Side-chain changes in an antibody Fv against a gammaproteobacterial cell wall-binding protein

The chemical problem at this site is how to cover nonpolar surface while accommodating the charges around it. The target, a cell wall-binding protein from Gammaproteobacteria, presents a helix and neighbouring strands rich in aliphatic side chains, bordered by aspartates and arginines that are costly to take out of water.

Target sequence: MKTYAFATLIASIFLLSGCTGEPSEQDIYTAMNKVVEQTNAIVKSIAGKDVPKDALRELKSVKKHDCVKVSDKSYKCNVTAIVDNEKRTAAVTLVKTDDGWQVVDK

Starting antibody Fv: VH: QVQLQQSGPRLVRPSQTLSLTCAISGDSISSSQHIWNWIRQSPSRGLEWLGYTYFFLFLENDYAVSVKSRITVNPDTSRNQFTLQLNSVTPEDTALYYCARWDVASGIYYWGQGTLVTVSS VL: QSALTQPASVSGSPGQSITISCTGTSSDVVNLFTVSWYQQHPDKAPKVLLYYVSHRPSGVSSRFSGSKSGNTASLTISGLQAEDQADYHCSSLDKNFRTVFGGGTKLTVL

Structure prediction before any mutation:
């Protein structure tokens, strides 16, 4: 009789372990910040010297809300981000690659 | 090389909506490196920026204060184009309208061919 | 009024050098680091001459050069030619990546 109670608890633990395969909040931040860093690197390469700080973009933080699977390795996630000191809530689409998660164009 | 092809009516009556389309070839509207703008030019105001659509981290739109209450710029990723919708036009909206791509790598506007829009009854 | 101010007109003779200024009202409003310059002939779209102050795209003559000092960016055209007669526009981005245009300068080649 009591052995079934353990199986139920184990099944509940497995359901909480993230069978979804979706990106974590840190994965989303890292992927979004790659875009910011790539853009800033282009500006720095053209300018050649110390670029004024206000000519560069900044991703300060990301809060993950929810993600929906779009395809085998792709998720659309609702996030709240602080970009250039402005708070934005929007969706971002991410794909899992061999180099980690990446933001994809729509 | 990018090319921007504009289309839309050249005569619009006062109080109606001005709608223009900019079709993009040689580039993607959803690139994080490109800002897609509408700009107009008139003898009285010169070059005037109206607004943009921009897929930096997610879709961003911004508009000039002078038209903010009347303007929408909409991307269409499936057709690789973007539109200008300017509501409640008056004769003061008569201008040569351009779509233009601003490119982060070059800091350059690549301009469409221009569309002269006359607002008149 | 534009946050970027250009002279309304400039003139010069063939072979001379001229300079067109583009002055921002404040560095808090306009970042002249992003300034670009465009040449516009009648009934044509603007064509880029310079970007990021002084960089010249492929195919643009080295007679066109740019600089900035303080809140003023400058376009210099050396060795003036008849085909240089056109309108010249400066533009830059503000802190929100909105575009700001100067009022434009009509160059007359005498």
């Amino acid at each position: 009789m009591k052995t079934y109670a353990f199986a139920t608890l184990i099944a509940s633990i497995f359901l909480l372990s993230g069978c979804t395969g979706e990106p974590s909040e840190q994965d989303i931040y890292t992927a979004m910040n790659k875009v910011v860093e790539q853009t800033n690197a282009i500006v720095k390469s053209i300018a050649g010297k110390d670029v004024p700080k206000d000519a560069l973009r900044e991703l300060k933080s990301v809060k993950k809300h929810d993600c929906v699977k779009v395809s085998d390795k792709s998720y659309k996630c609702n996030v709240t981000a602080i970009v250039d000191n402005e708070k934005r809530t929007a969706a971002v689409t991410l794909v899992k690659t061999d180099d980690g998660w990446q933001v994809v164009d729509k | 090389q990018v090319q921007l092809q504009q289309s839309g009516p050249r005569l619009v009556r006062p109080s109606q909506t001005l709608s223009l389309t900019c079709a993009i070839s040689g580039d993607s509207i959803s690139s994080s490196q490109h800002i897609w703008n509408w700009i107009r030019q008139s003898p009285s105001r010169g070059l005037e920026w109206l607004g943009y659509t921009y897929f930096f981290l997610f879709l961003e739109n911004d508009y000039a204060v002078s038209v903010k209450s009347r303007i929408t710029v909409n991307p269409d990723t499936s057709r690789n184009q973007f539109t200008l919708q300017l509501n409640s036009v008056t004769p003061e909206d008569t201008a040569l309208y351009y779509c233009a791509r601003w490119d982060v790598a070059s800091g350059i506007y690549y301009w469409g061919q221009g569309t002269l829009v006359t607002v008149s009854s | 009024q534009s946050a970027l101010t250009q002279p309304a007109s400039v003139s010069g003779s063939p072979g001379q050098s001229i300079t067109i200024s583009c002055t921002g009202t404040s560095s808090d409003v306009v970042n002249l680091f992003t300034v670009s310059w465009y040449q516009q002939h009648p009934d044509k779209a603007p064509k880029v001459l310079l970007y990021y102050v002084s960089h010249r795209p492929s195919g643009v003559s080295s007679r066109f050069s740019g600089s900035k000092s303080g809140n003023t960016a400058s376009l210099t055209i050396s060795g003036l030619q008849a085909e240089d007669q056109a309108d010249y526009h400066c533009s830059s981005l503000d802190k929100n990546f909105r575009t700001v245009f100067g009022g434009g300068t009509k160059l007359t080649v005498l």

All structures and outcomes here are computed rather than measured, so every statement about binding is a prediction from a modelled interface. Numbering is sequential along each chain. Antibody residues are marked VH or VL, and unmarked residues belong to the target. Each variant is made from, and compared with, the best design so far.

Variant 1. With tyrosine in place of VH Ser30 and phenylalanine in place of VH Leu59, the design ranks lower. The CDR-H1 tyrosine lies against Asp105, as the serine does. In CDR-H2, the phenylalanine gains a backbone hydrogen bond to Arg88, but VH Leu57 loses Val36 and Val83. That lost packing may outweigh the bond, though neither change is isolated. The starting design stays.

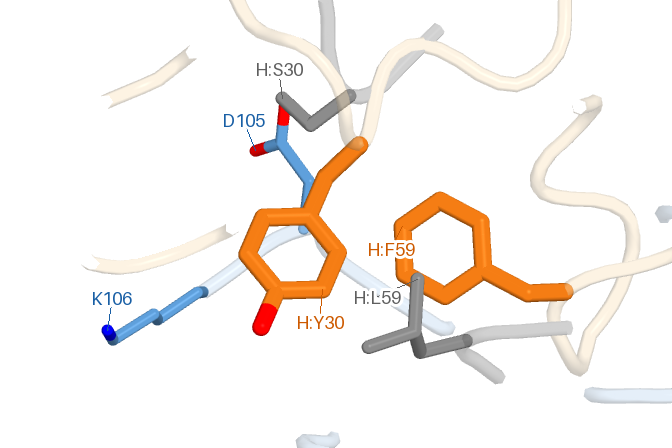
Tyrosine in place of VH Ser30 and phenylalanine in place of VH Leu59, with old side chains gray, new ones orange, and target Asp105 and Lys106 blue. Throughout, dashed lines are the polar contacts of just the one model drawn; only those that persist from model to model count as bonds in the text.

Variant 2. Tyrosine goes in place of VL Asn31, and computed binding goes up. The asparagine, in CDR-L1, only grazes Asp54 and Ala55. Tyrosine rests against both and hydrogen-bonds to the Asp54 backbone, while nearby VL Phe33 picks up Val43. The longer side chain seems to bridge a gap to this target loop, offering both a ring and a polar tip. The change is carried forward.

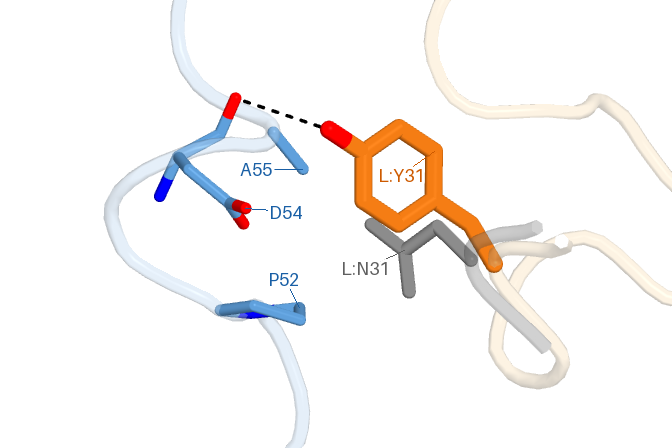
Tyrosine in place of VL Asn31, with target Pro52, Asp54 and Ala55.

Variant 3. For valine in place of VL Tyr52, the predicted effect is negative. This CDR-L2 position still meets Ile46 on the helix, but its neighbours suffer: VL His55 loses its packing and hydrogen bond to Ile46, and VL Phe33 loses Val43. The tyrosine probably helps seat the surrounding side chains, and it stays.

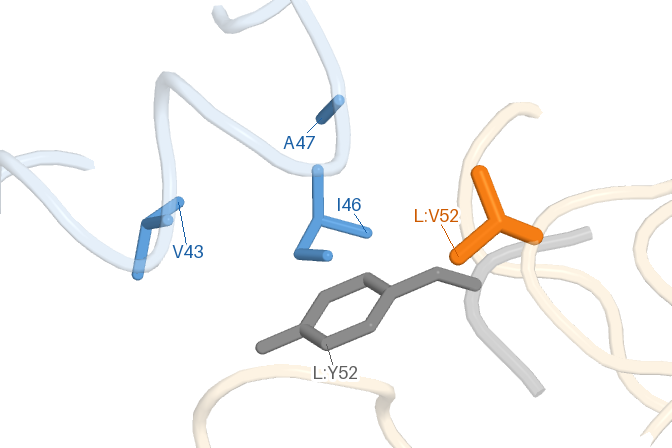
Valine in place of VL Tyr52, with target Val43, Ile46 and Ala47.

Variant 4. Glycine in place of VH Ser31 leaves the ranking about the same. Either residue only brushes Asp105 from CDR-H1, suggesting that the serine side chain contributes little. Elsewhere, VH Gln33 gains Thr39 and VL His55 loses its hydrogen bond. The change is not kept.

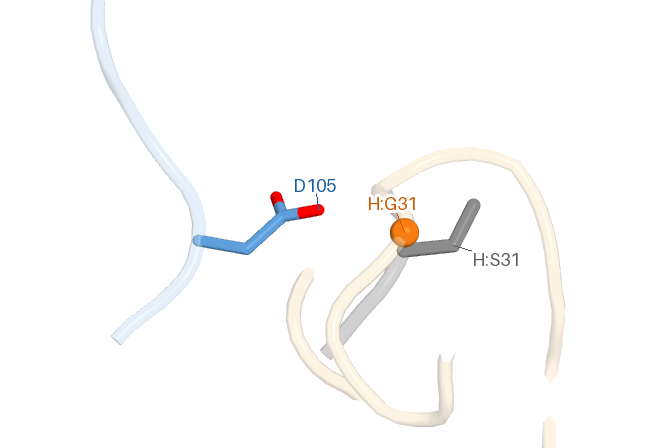
Glycine in place of VH Ser31, with target Asp105.

Variant 5. With leucine in place of VH Phe58 and tyrosine in place of VL His55, computed binding goes down sharply. The CDR-H2 phenylalanine spans helix residue Met32 and strand residues Val79, Ala81, Arg88, Ala90 and Val92, whereas leucine reaches only Arg88 and Ala90. The tyrosine preserves the histidine's contacts with Ile46. Lost nonpolar packing in VH is thus a plausible cause, but the pair cannot establish it. Both changes are dropped.

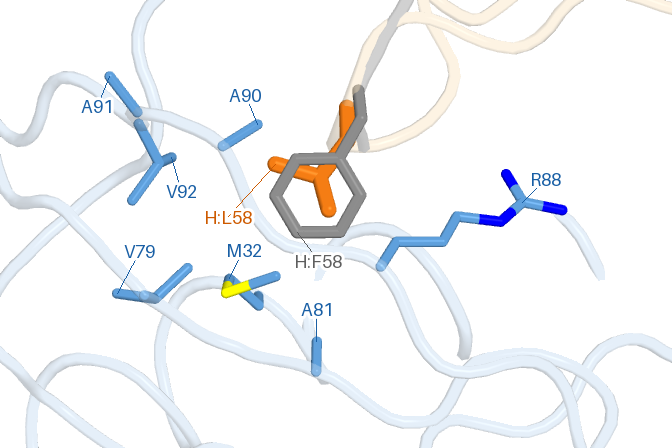
Leucine in place of VH Phe58, with target Met32, Val79, Ala81, Arg88, Ala90 and Val92.

Variant 6. Aspartate in place of VH Tyr109, together with arginine in place of VL Phe97, ranks higher. The CDR-H3 position has no lasting target contact either way. In CDR-L3, arginine keeps the phenylalanine's contact with Arg57 and adds a salt bridge to Asp84 and a hydrogen bond to the Leu56 backbone. These may repay the cost of bringing two arginines close, although an indirect effect of the aspartate remains possible. Both changes are carried forward.

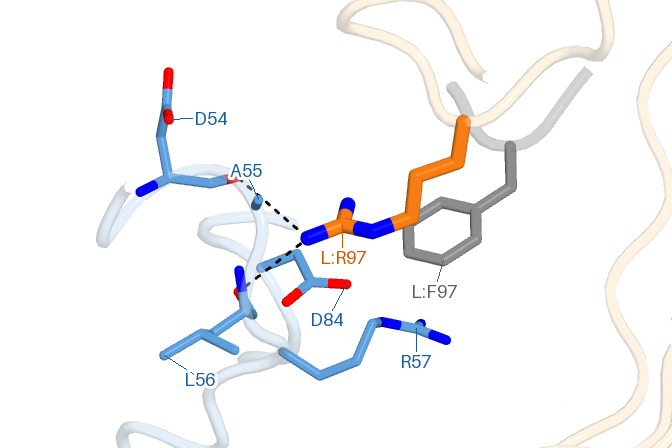
Arginine in place of VL Phe97, with target Leu56, Arg57 and Asp84.

Variant 7. The predicted effect is about neutral for arginine in place of VH Phe55 plus isoleucine in place of VL Arg97. The new CDR-H2 arginine trades contact with Lys106 for a salt bridge to Asp105. Isoleucine gives up the polar links to Leu56 and Asp84 and scarcely reaches Arg57. A gain on one chain may cancel a loss on the other. Neither change is kept.

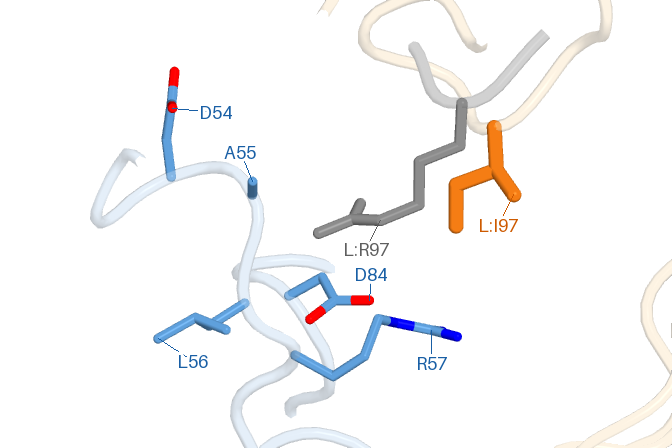
Isoleucine in place of VL Arg97, with target Leu56, Arg57 and Asp84.

Variant 8. With tryptophan in place of VH Phe58, computed binding is essentially unchanged. The indole retains Met32, Ala81, Arg88 and Ala90, and exchanges Val79 for Val83 and Val92. This patch apparently has room for a larger ring without rewarding it, so phenylalanine stays.

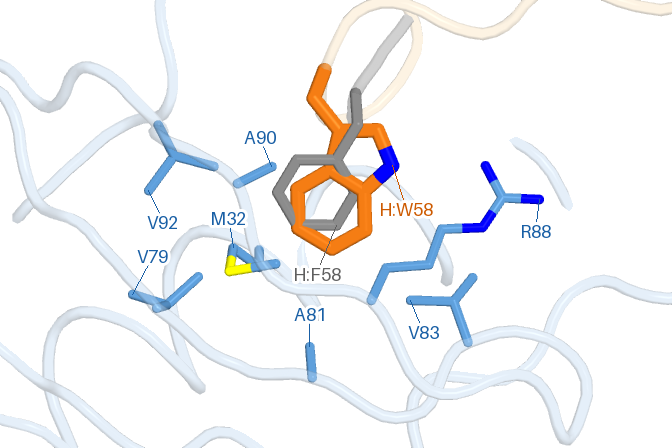
Tryptophan in place of VH Phe58, with target Met32, Val79, Ala81, Val83, Arg88, Ala90 and Val92.

Variant 9. Valine in place of VL Phe33 and methionine in place of VL Arg97 have a negative predicted effect. The CDR-L1 phenylalanine covers Val43, Ala47, Val51, Pro52 and Ala55, around the end of the helix, and the smaller valine keeps only Ala47 and Pro52. Methionine lies along Arg57 but loses the salt bridge and hydrogen bond. Either loss could matter, and both changes are discarded.

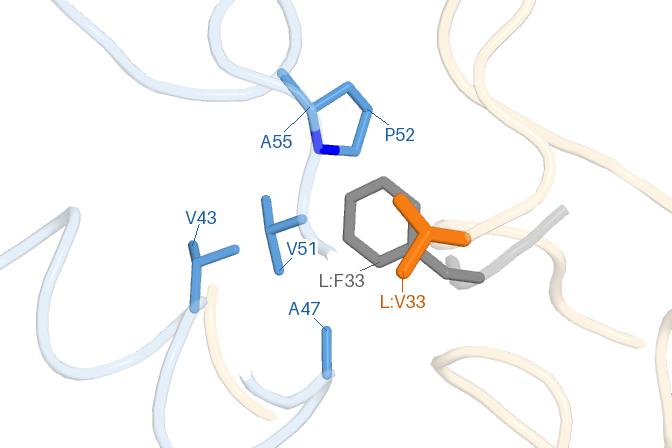
Valine in place of VL Phe33, with target Val43, Ala47, Val51, Pro52 and Ala55.

Variant 10. Arginine in place of VH Ser30 ranks about level with the best design so far. Its contact moves from Lys106 to Asp105, but no salt bridge forms. Merely placing an opposite charge near the target's C-terminus seems insufficient, and serine is retained.

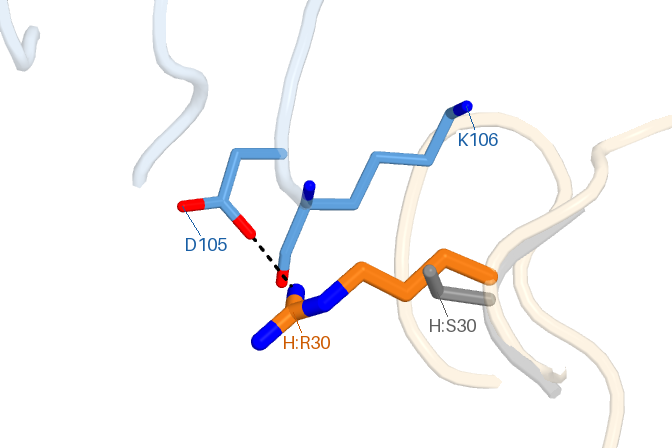
Arginine in place of VH Ser30, with target Asp105 and Lys106.

Variant 11. Tyrosine in place of VH Phe58 has a roughly neutral predicted effect. It holds Arg88 and Ala90 but loses Met32, Val79 and Ala81, while VH Gln33 gains Ile42. One might expect a penalty for that thinner packing, and the contacts do not explain its absence. The change is not adopted.

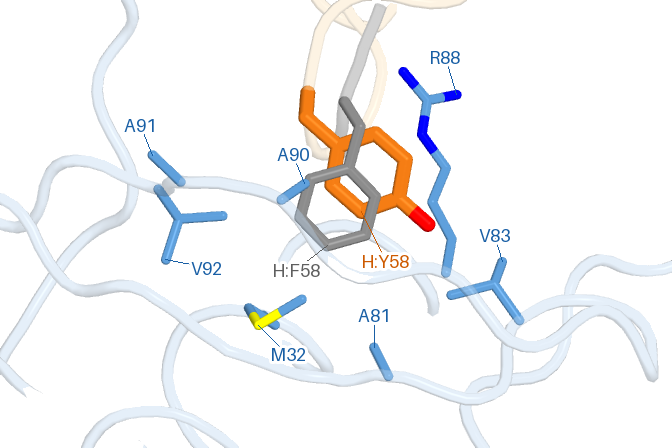
Tyrosine in place of VH Phe58, with target Met32, Ala81, Arg88 and Ala90.

Variant 12. With valine in place of VH Phe58, computed binding goes down. Valine keeps the same partners as tyrosine, Arg88 and Ala90, but the adjacent packing also shifts: VH Phe56 trades Val35 for Val83, which VH Leu57 loses. Since tryptophan and tyrosine are tolerated, an aromatic ring here may support the arrangement of CDR-H2 in a way that a smaller aliphatic group cannot. Phenylalanine remains.

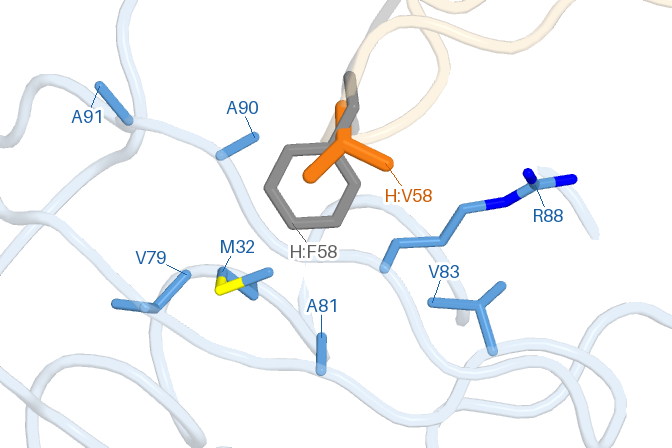
Valine in place of VH Phe58, with target Met32, Val79, Ala81, Val83, Arg88 and Ala90.

Variant 13. For tryptophan in place of VH Leu59, the predicted effect is positive. Leucine only skims Arg88, and tryptophan adds just a glancing contact with Asp105. Around it, VH Ser30 gains a hydrogen bond to Asp105, VH Gln33 meets Ile42 and VH Phe55 meets Val103, although losses include the salt bridge from VH Glu60 to Arg57. The benefit may therefore be indirect, arising from how the VH loops settle. Tryptophan is carried forward.

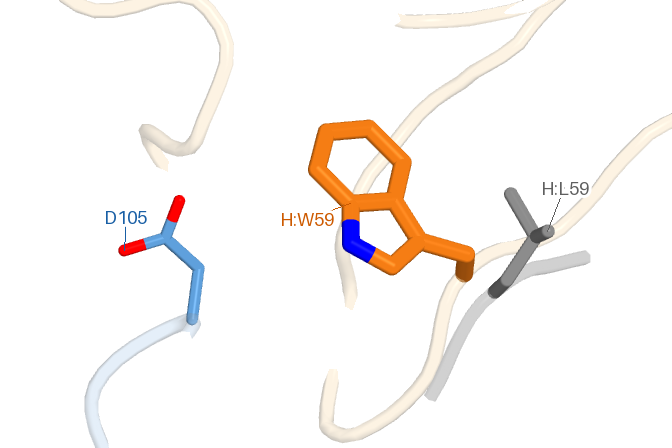
Tryptophan in place of VH Leu59, with target Asp105.

Variant 14. The design with asparagine in place of VL Tyr31 and arginine in place of VL Tyr52 ranks lower. Asparagine lets go of Asp54 and Ala55 and only brushes Pro52. Arginine contacts Ile46 and hydrogen-bonds to its backbone, but VL His55 loses its own bond there. The result agrees with variants 2 and 3 without showing how the cost divides. Both tyrosines stay.

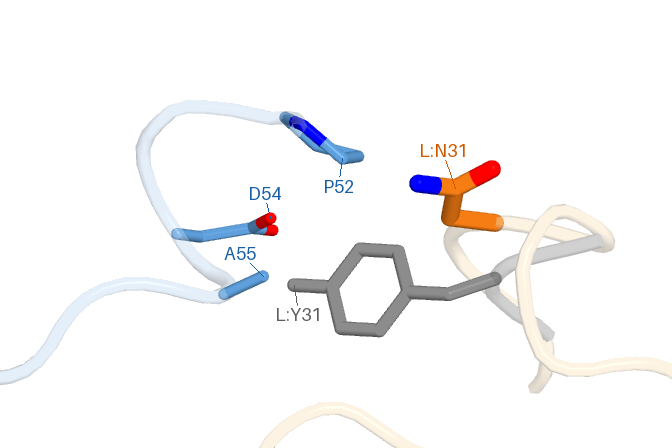
Asparagine in place of VL Tyr31, with target Pro52, Asp54 and Ala55.

Variant 15. Tryptophan goes in place of VH Tyr54, and computed binding goes down. The larger CDR-H2 ring makes fuller contact with Arg57, while VH Glu60 switches its salt bridge from Arg88 to Arg57. The extra packing may come at the price of a less favourable arrangement of charges. Tyrosine is retained.

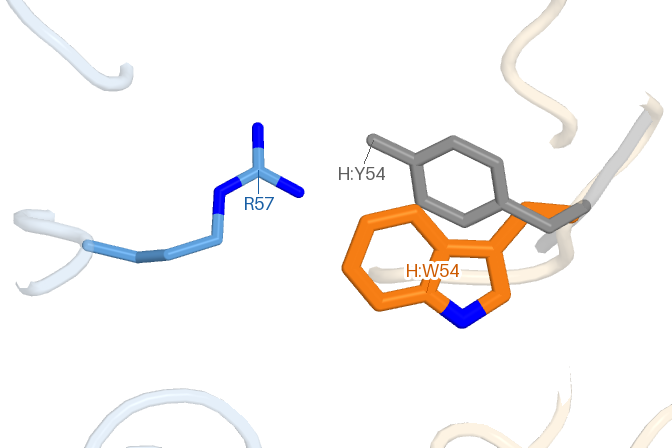
Tryptophan in place of VH Tyr54, with target Arg57.

Variant 16. With aspartate in place of VH Ser30 and tyrosine in place of VH Phe56, the ranking hardly moves. Aspartate replaces a hydrogen bond to Asp105 with a close approach of like charges. Tyrosine keeps the CDR-H2 ring against Val35, Val36, Thr39 and Arg57, and adds a hydrogen bond to Thr39. The two effects may offset each other, and neither change is kept.

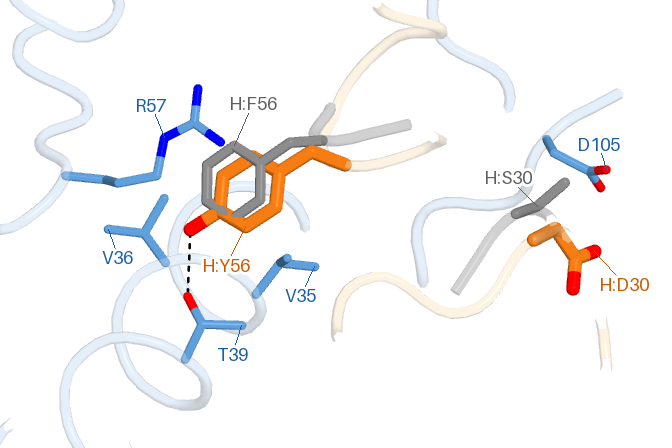
Tyrosine in place of VH Phe56 and aspartate in place of VH Ser30, with target Val35, Val36, Thr39, Arg57 and Asp105.

Variant 17. Tyrosine in place of VH Trp59, combined with alanine in place of VL His55, ranks far lower. The tyrosine gains a backbone hydrogen bond to Arg88, but alanine hardly reaches Ile46 and loses the hydrogen bond to its backbone. VL Phe33 also loses Val43. A looser hold on the helix and removal of the favourable tryptophan may both contribute. Both changes are dropped.

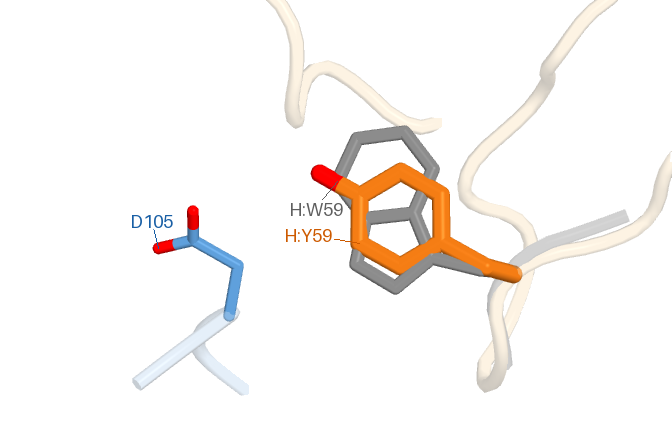
Tyrosine in place of VH Trp59, with target Asp105.

The best design overall is variant 13, which differs from the start by VH Trp59, VH Asp109, VL Tyr31 and VL Arg97. It ranks far higher than the starting design, and its interface is predicted with confidence.

Final sequence: VH: QVQLQQSGPRLVRPSQTLSLTCAISGDSISSSQHIWNWIRQSPSRGLEWLGYTYFFLFWENDYAVSVKSRITVNPDTSRNQFTLQLNSVTPEDTALYYCARWDVASGIDYWGQGTLVTVSS VL: QSALTQPASVSGSPGQSITISCTGTSSDVVYLFTVSWYQQHPDKAPKVLLYYVSHRPSGVSSRFSGSKSGNTASLTISGLQAEDQADYHCSSLDKNRRTVFGGGTKLTVL

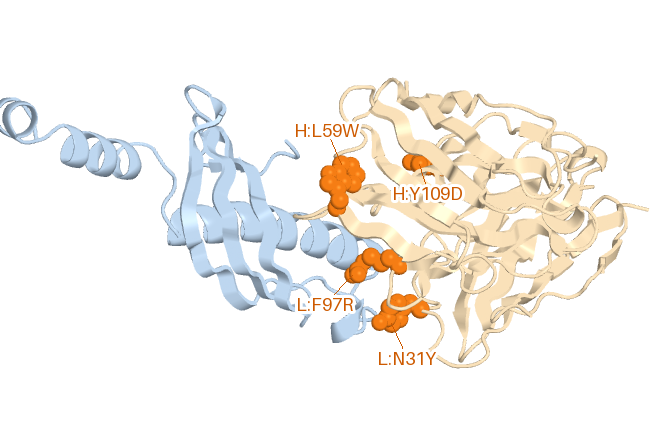
The final complex, with the target pale blue, the antibody pale orange and the side chains that differ from the start as orange spheres.

Against this target, the predictions favour a nonpolar CDR-H2 spanning helix and strands. VH Phe56 covers Val35, Val36 and Thr39, VH Leu57 links Met32 to Val83, and VH Phe58 reaches from Met32 across the strand surface. At VH position 58, phenylalanine, tyrosine and tryptophan all serve. Toward the helix end, they favour VL Phe33 on the nonpolar patch, VL Tyr52 and VL His55 at Ile46, and VL Tyr31 packing and hydrogen-bonding at Asp54.

At the rim, the predictions favour tryptophan at VH position 59, with VH Ser30 bonding to Asp105 and VH Glu60 paired with Arg88. VL Arg97 and VH Asp109 are supported only as a pair, and in the final model the arginine bonds to the Ala55 backbone without its earlier salt bridge. The changes to avoid are valine at VH position 58 or VL position 52, tryptophan at VH position 54 and, on the evidence of paired changes, small side chains at VL positions 33 and 55.